Review of a minibinder against Pseudomonas putida carboxy-S-adenosyl-L-methionine synthase

The target was carboxy-S-adenosyl-L-methionine synthase from Pseudomonas putida.

Target sequence: MSKQPDRLFSQPLEQVPDFVFNEDVVRVFPDMIKRSVPGYPTIVENLGVLAARFAQPGTALYDLGASLGAVTQSLRRHVRSDGCRVIAVDNSAAMVERCRQYLTAQDSMFQELLPVQVLEADILALPFEPASVVAMNFTLQFIAPDQRLELLGRIRQALLPGGALILSEKLRFADEQEQDLLNELHLDFKRANGYSELEIAQKRSAIENVMKPDTLETHQERLRAAGFSKVVPWFQCLNFASLIALP

Starting binder sequence: GRRLVYVFLFELEDEDGDPYVIAIFIVIDLDTGEIIIHIIEGDADDEEFYYFLYNVEEQLERQR

This is the structural model for those sequences.
């Protein structure tokens, strides 16, 4: 018969058995963590899987707008090409420091992860090295709309033949009925994931001043204008999507 | 080297009553006996903190 995992939490810490994970720990994870982005773990996990297909030996793999490093973690775990390295970029000193803490813990637990360089920098001014993969996960939506094409053009120029940009964004919809429906479904998703009406109202107000989402058509047209030959949507869940752009 | 990892999660509240999580990782190198402890904070609504925990769990499951 299976062990009773609840005994782990009833003991002093110095007396805890040598469990790695147990059933009680796993149940606590889902219950205490709220989710506001539909499909987020699917996008991030598969971003690494997709990057592994496009990564080329000895090349840089960029995580632009890395924040706490979720995409960086996925890249370095899934990419196996010899000599690749991840370059994680964020303009927030606080995010860079926390990202490094997460990666240090990961390095102590696991072996054979790609090396990582974490940079505090502005992606609008960053001189890109040649790269086989560039990821921009929920970041372009915070760049001023009139700067997006030039940034994507610079990314296109830095990408090697056979490489890819993976771009994930919150979508806007031109049709008012679609926009209203998907906005309400997104709010329903948040309510189902533990958000109160007050929390929903507070987050919408804070984000609406800084986030400038585009339609899927605008993303595709802008990527083609930046010089990408193919733009392939591979995932959409509610009003959140991810695309692959090929040089 | 072989590693044994224990994970302990504590849900707490800050001074404003907002929930946050402390994750304590105890990493034991089974070849040398060396022990490393990491303490990682994350907000309860932080998708990237959730992915970090998920990623650790997935990697540990694959090593079994």
């Amino acid at each position: 018969m299976s062990k009773q995992p609840d005994r782990l939490f009833s003991q002093p810490l110095e007396q805890v058995p040598d469990f790695v994970f147990n059933e009680d720990v796993v149940r606590v994870f889902p219950d205490m963590i709220k989710r506001s982005v539909p499909g987020y773990p699917t996008i991030v996990e598969n971003l690494g899987v997709l990057a592994a297909r496009f990564a080329q030996p000895g090349t840089a793999l960029y995580d632009l707008g890395a924040s706490l490093g979720a995409v960086t973690q996925s890249l370095r775990r899934h990419v196996r090409s010899d000599g690749c390295r991840v370059i994680a970029v964020d303009n927030s000193a606080a995010m860079v420091e926390r990202c490094r803490q997460y990666l240090t813990a990961q390095d102590s637990m696991f072996q054979e992860l790609l090396p990582v360089q974490v940079l505090e920098a502005d992606i609008l001014a960053l001189p890109f090295e040649p790269a086989s993969v560039v990821a921009m996960n929920f970041t372009l939506q915070f760049i001023a709309p009139d700067q997006r094409l030039e940034l994507l053009g610079r990314i296109r120029q830095a990408l090697l033949p056979g490489g890819a940009l993976i771009l994930s964004e919150k979508l806007r919809f031109a049709d008012e009925q679609e926009q209203d429906l998907l906005n309400e479904l997104h709010l329903d998703f948040k309510r189902a994931n533990g958000y109160s009406e007050l929390e929903i109202a507070q987050k919408r107000s804070a984000i609406e001043n800084v986030m400038k989402p585009d339609t899927l058509e605008t993303h595709q047209e802008r990527l083609r204008a930046a010089g990408f030959s193919k733009v392939v949507p591979w995932f959409q869940c509610l009003n959140f999507a991810s695309l692959i752009a090929l040089p | 080297g072989r590693r044994l990892v224990y994970v302990f999660l504590f849900e707490l509240e800050d001074e404003d009553g907002d929930p946050y999580v402390i994750a304590i990782f105890i990493v034991i190198d089974l070849d040398t006996g060396e022990i490393i402890i990491h303490i990682i904070e994350g907000d309860a609504d932080d998708e990237e903190f959730y992915y970090f925990l998920y990623n650790v769990e997935e990697q540990l499951e694959r090593q079994r």

All structures and effects on binding were computed rather than measured, reflecting how a structure prediction model judged the interface.

Round 1 tried Q59R in the binder's helix, and predicted affinity was about unchanged. Glutamine had touched target R77 and F110 and hydrogen bonded to Q106. Arginine kept F110 and reached target L113 as the binder moved, an apparently even trade. The starting design remained the current lead.

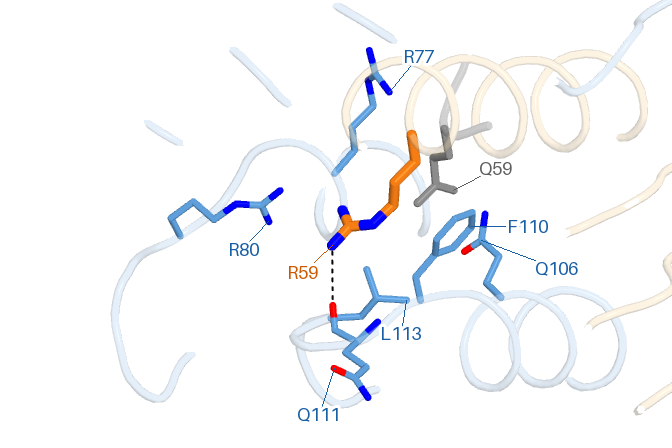
Q59R near target R77, Q106, F110 and L113, with the old side chain gray, the new one orange and target residues blue. Each close-up shows one of several predicted models, with close polar atoms joined by dashes; the text counts only contacts that most of the models share.

Round 2 tested Y51S+E58Q, which ranked lower. Binder Y51 had lain against target V44, A70 and S74 and hydrogen bonded to E45, while binder E58 only grazed target R77. The variant could not be placed reliably. Losing the tyrosine ring seemed the likelier cause, although the two helix mutations were not separated.

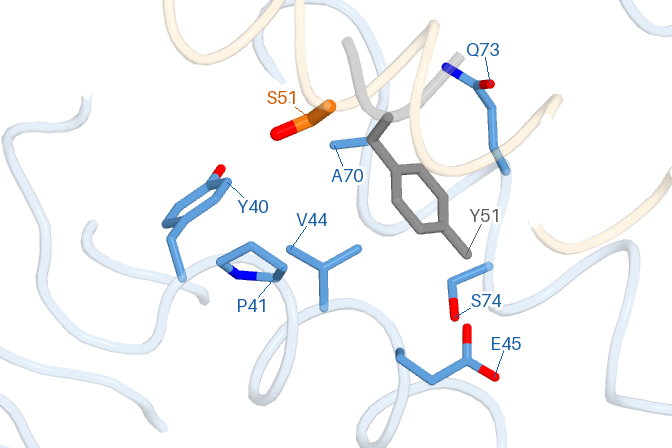
Y51S beside target V44, E45, A70 and S74.

With V56Y+E57W in round 3, the modelled interaction got much weaker. Both helix positions had contacted target F21, and the valine also met target M109 and F110. No dependable binding arrangement emerged. Adjacent large aromatics may have crowded this hydrophobic patch, but neither could be blamed alone.

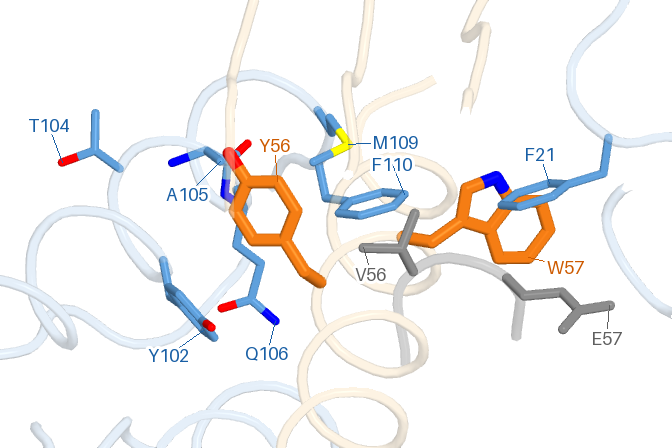
V56Y+E57W overlaid on the earlier design's pose, near target F21, M109 and F110.

Round 4 introduced L4G+E48F, computed to be strongly unfavorable. In the binder's helix, E48 had hydrogen bonded to target S67 and the backbone of L68 and A70, which a phenylalanine side chain cannot do. Binder L4 only brushed target D18 and V20, but glycine could have destabilized the first strand. The variant's placement was too uncertain to check either explanation.

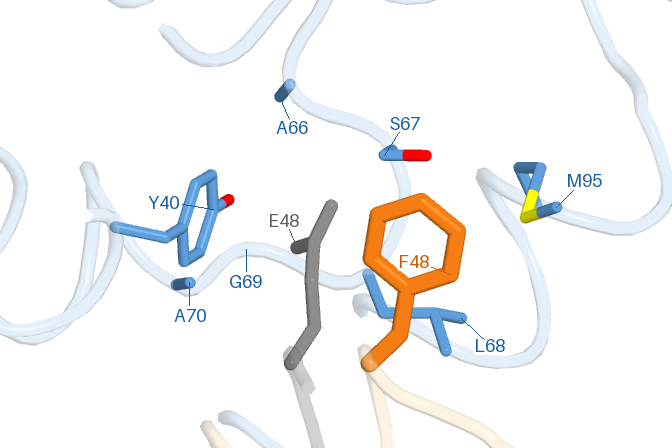
E48F next to target S67, L68 and A70.

In round 5, Y6F+R62M was predicted to be harmless, with no gain, and was not kept. Position 6, on the binder's first strand, lost its contacts with target D18 and F19. Methionine removed a positive charge from the helix beside target R77. The effects may have cancelled, or both may have mattered little.

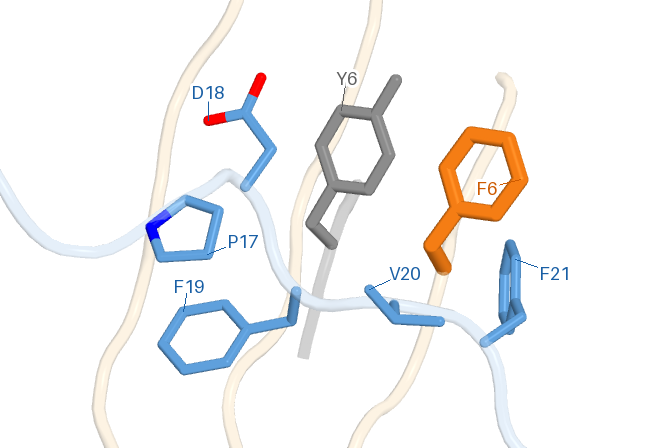
Y6F alongside target D18, F19 and F21.

Round 6 put L9H in the first strand, and predicted affinity decreased. Leucine had rested against target V25, F29 and M32, whereas histidine merely skimmed V28 and P30. The binder moved, losing hydrogen bonds to target V37, R98 and Y102. A polar ring probably suited this greasy surface poorly.

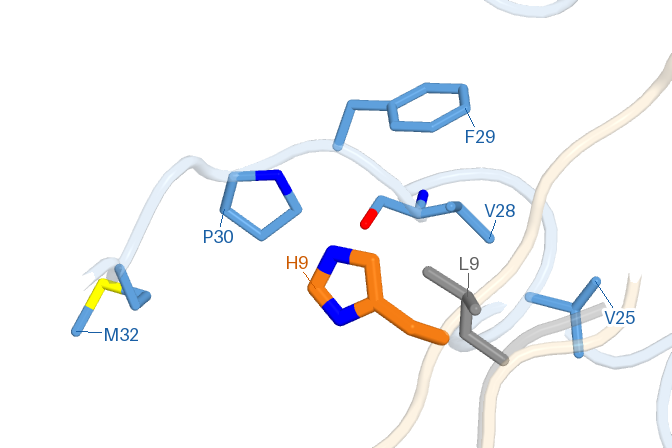
L9H among target V25, V28, F29, P30 and M32.

Round 7 tried L9M, which ranked level with the current lead and was set aside. Methionine retained target F29 and M32, though not V25. Together with the histidine result, this suggested that hydrophobic character mattered more here than exact shape.

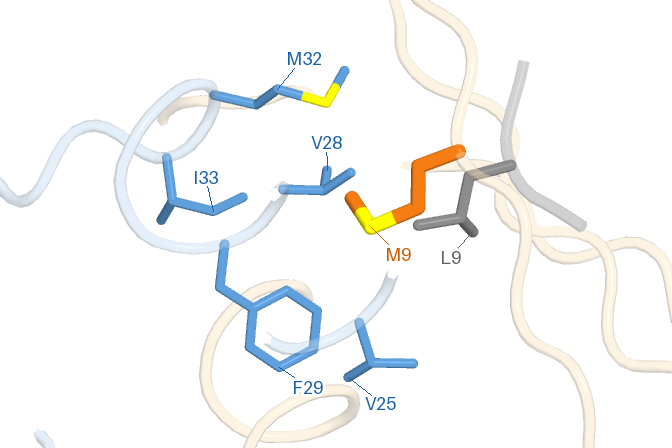
L9M with target V25, F29 and M32.

Round 8 made E48D, and the modelled interaction got stronger. Aspartate kept the hydrogen bond to target S67 and the packing against L68 and A70, while exchanging the bonds to their backbone for one to target Y40. Binder I40 also gained target A105, and binder Y51 gained target P41. The shorter acid may have let the helix sit more comfortably against this loop. This variant became the current lead.

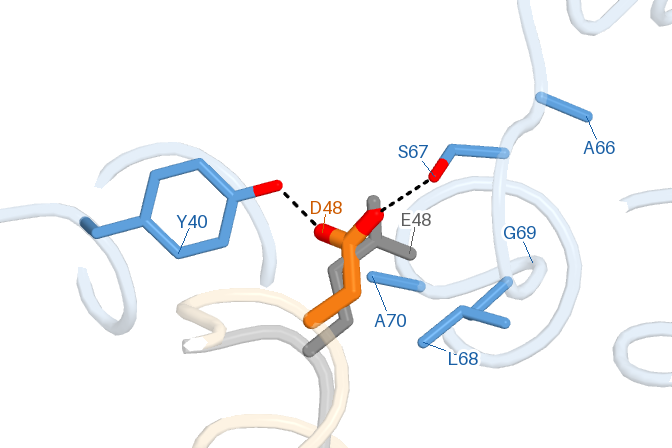
E48D beside target Y40, S67, L68 and A70.

In round 9, L60D left predicted affinity about the same and was not adopted. Aspartate, near the end of the helix, still touched target F21 but lost F110. Tolerance of a charge in place of leucine suggested that this position contributed little.

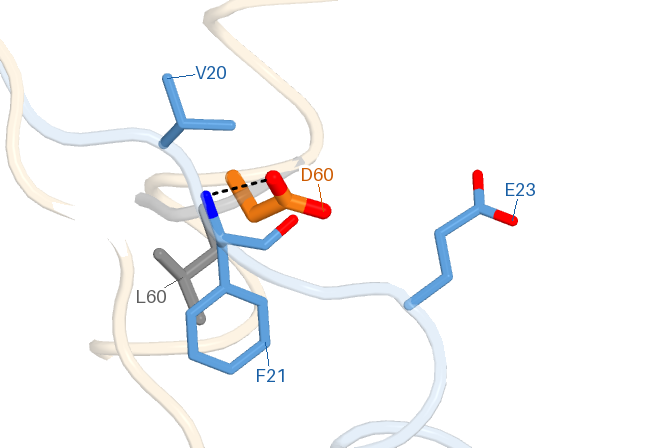
L60D near target V20, F21 and E23, with the old binder overlaid on the new pose.

Round 10 tested Q59W, which ranked far lower. Tryptophan contacted target M109 and F110, where glutamine had met R77 and F110. As the binder repositioned, its L9 lost target F29 and M32, and its V56 lost target F110. Since flexible arginine had been tolerated earlier, rigid bulk was the probable difficulty.

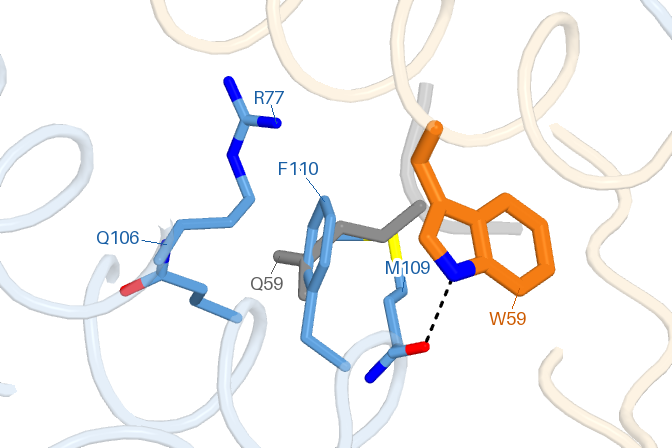
Q59W among target R77, Q106, M109 and F110.

The round 11 pair, D48L+R64V, was predicted to be very harmful. Leucine could not reproduce the aspartate's hydrogen bonds to target Y40 and S67, while the binder's terminal R64 had made only glancing contact with target F21. The model found no convincing placement. Loss of the acid was the more plausible cause, as in round 4, though neither round isolated it.

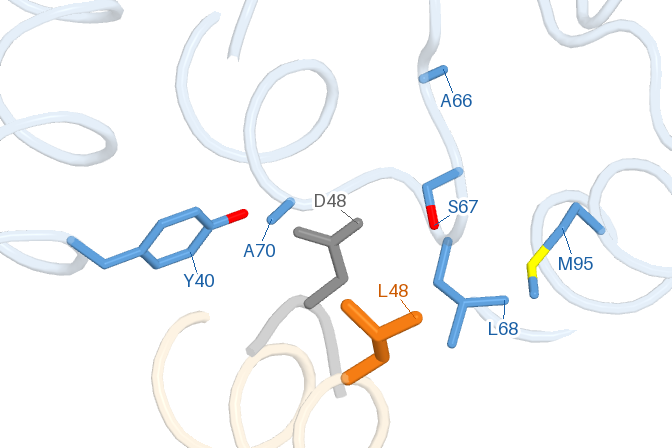
D48L next to target Y40, S67, L68 and A70.

Round 12 placed I36T+I40L in the third strand, and predicted affinity increased. Position 36 still only brushed target S108, and position 40 still met target Q101, Y102 and A105. The binder resettled, bringing its Y6 onto target F21 and its F52 onto target M109, while its D48 lost the bond to target S67. These contacts did not clearly explain the gain. Both mutations entered the current lead.

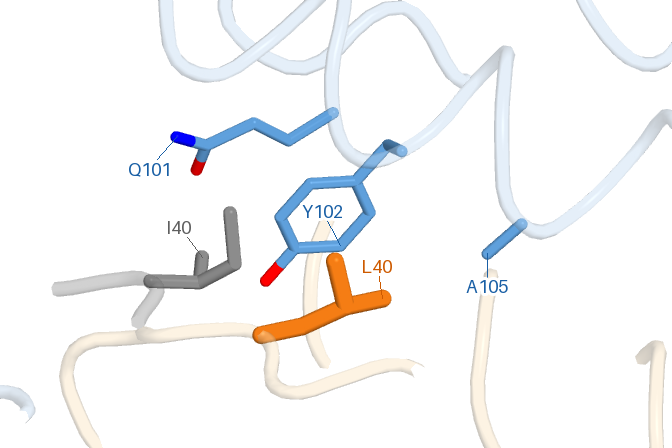
I40L against target Q101, Y102 and A105.

In round 13, V5I+L60R was computed to be favorable. On the first strand, valine had by then no consistent partner, whereas isoleucine reached target M109. Position 60 made no lasting contact before or after. The added hydrophobic packing was a reasonable explanation, although V5I was never tested alone. Both mutations were carried forward.

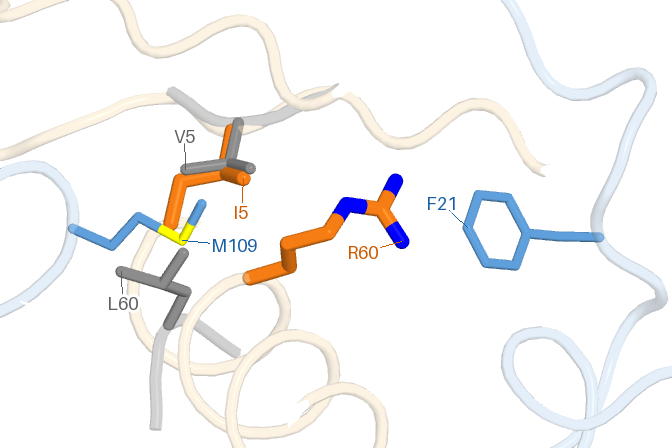
V5I+L60R near target F21 and M109, with the old binder overlaid on the new pose.

Round 14 tried L30Y+D45Y, both in binder loops, and the modelled interaction held about steady. Position 30 stayed clear of the target. Binder D45 had touched target Y195 and formed a salt bridge with K203; tyrosine instead lay against K34, Y195, E199 and K203 and hydrogen bonded to E199. Broader packing may simply have offset the lost charge pairing. The current lead was unchanged.

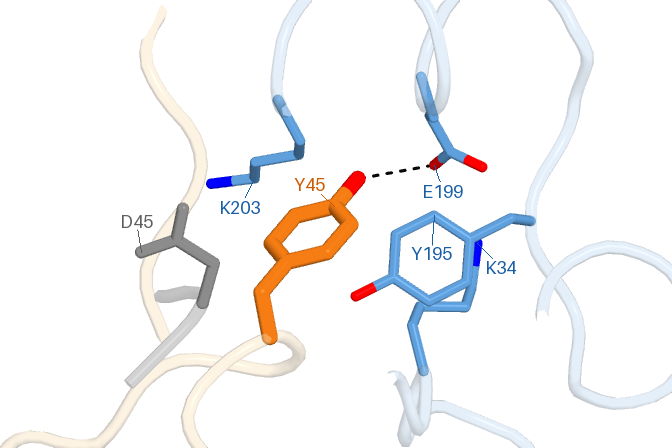
D45Y among target K34, Y195, E199 and K203.

Round 15 combined D45Y+E57I, and the variant ranked lower. The tyrosine repeated its previous contacts. On the helix, isoleucine reached target F21, V26 and F29 where glutamate had lacked a regular partner, but binder Q59 lost its hydrogen bond to the backbone of target M109. Comparison with round 14 pointed toward E57I, at least in this pairing, despite its added contacts.

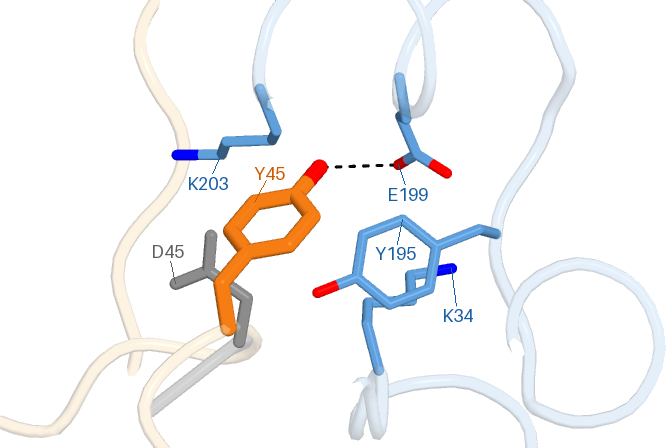
D45Y with target K34, Y195, E199 and K203 around it.

With Q59N in round 16, predicted affinity decreased. Asparagine still touched target F110 but lost the bond to the M109 backbone, and binder Y51 lost its bond to target R77. Being one carbon shorter, the amide probably could not span the same gap.

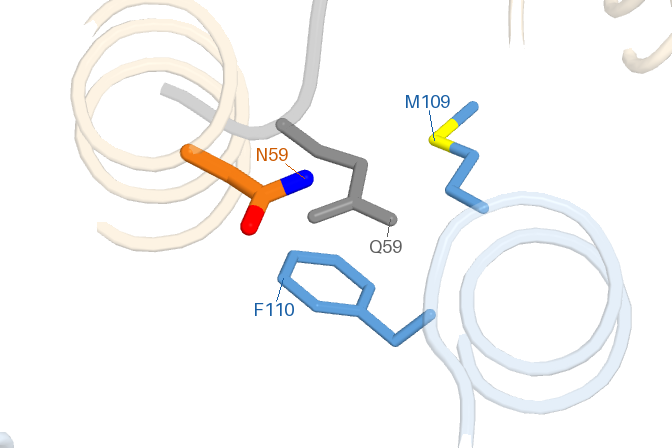
Q59N beside target M109 and F110.

Round 17 tested Y50Q+Y51I in the helix, computed to be unfavorable. Glutamine kept target F29 and I33 and bonded to the K34 backbone, but lost R35 and P41. Isoleucine touched target Y40, P41 and V44, but gave up A70 and the hydrogen bonds to E45 and R77. The tyrosines' combination of broad rings and polar tips seemed to suit this mixed surface, though their separate contributions were unresolved.

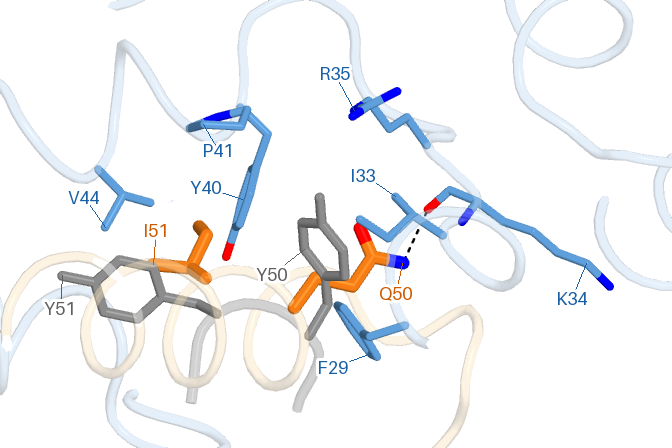
Y50Q+Y51I near target F29, I33, K34, R35, P41 and V44.

Round 18 made L53V, and the modelled interaction got weaker. Leucine had reached from the helix to target F29, while valine found no stable partner. The binder shifted, breaking the backbone hydrogen bond between its A44 and target K34. Valine's shorter reach and poorer fit to helices could both have contributed.

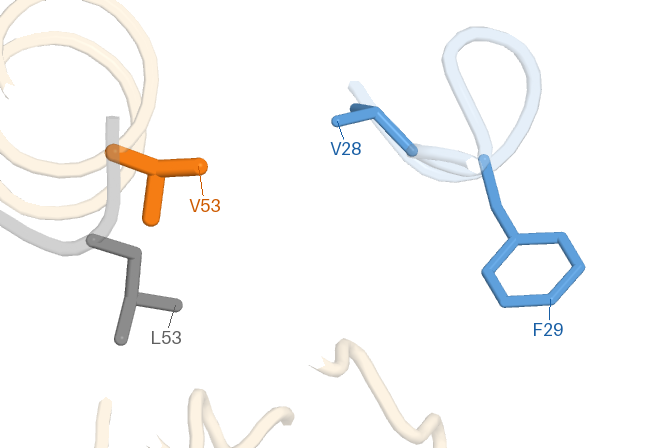
L53V next to target V28 and F29.

The best design overall came from round 13 and carried V5I+I36T+I40L+E48D+L60R. It ranked far higher than the start, and its interface was predicted with confidence.

Final binder sequence: GRRLIYVFLFELEDEDGDPYVIAIFIVIDLDTGEITIHILEGDADDEDFYYFLYNVEEQRERQR

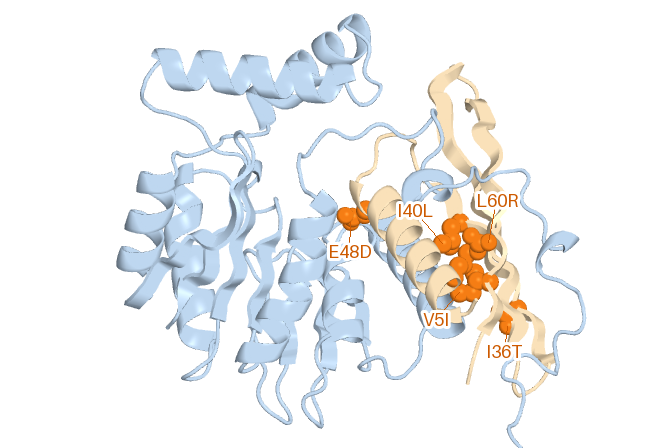
The whole final complex, with the target pale blue, the binder pale orange and side chains that differ from the start as orange spheres.

Taken together, the predictions favored an interface carried by the binder's helix. Position 48 did best with a short acid facing target Y40, L68 and A70. Tyrosines were preferred at 50 and 51, the first covering target F29, I33 and R35, and the second bonding to target E45 and R77. Position 53 favored leucine's reach to target F29, and position 59 a long, flexible polar side chain such as glutamine beside target M109 and F110.

On the binder's strands, the predictions favored leucine or methionine at 9. Isoleucine at 5, against target M109, and leucine at 40, against target Q101 and Y102, each belonged to a favorable pair of mutations. Binder positions 6, 30, 45, 60 and 62 appeared more forgiving.

The predictions argued against histidine at binder position 9, shorter side chains at 53 or 59, and tryptophan at 59. On the less direct evidence of paired mutations, they also disfavored hydrophobic residues at 48, loss of tyrosine at 51, large aromatics at 56 and 57, and isoleucine at 57. Extra packing was no guarantee of higher predicted affinity, particularly when it displaced contacts the binder already had.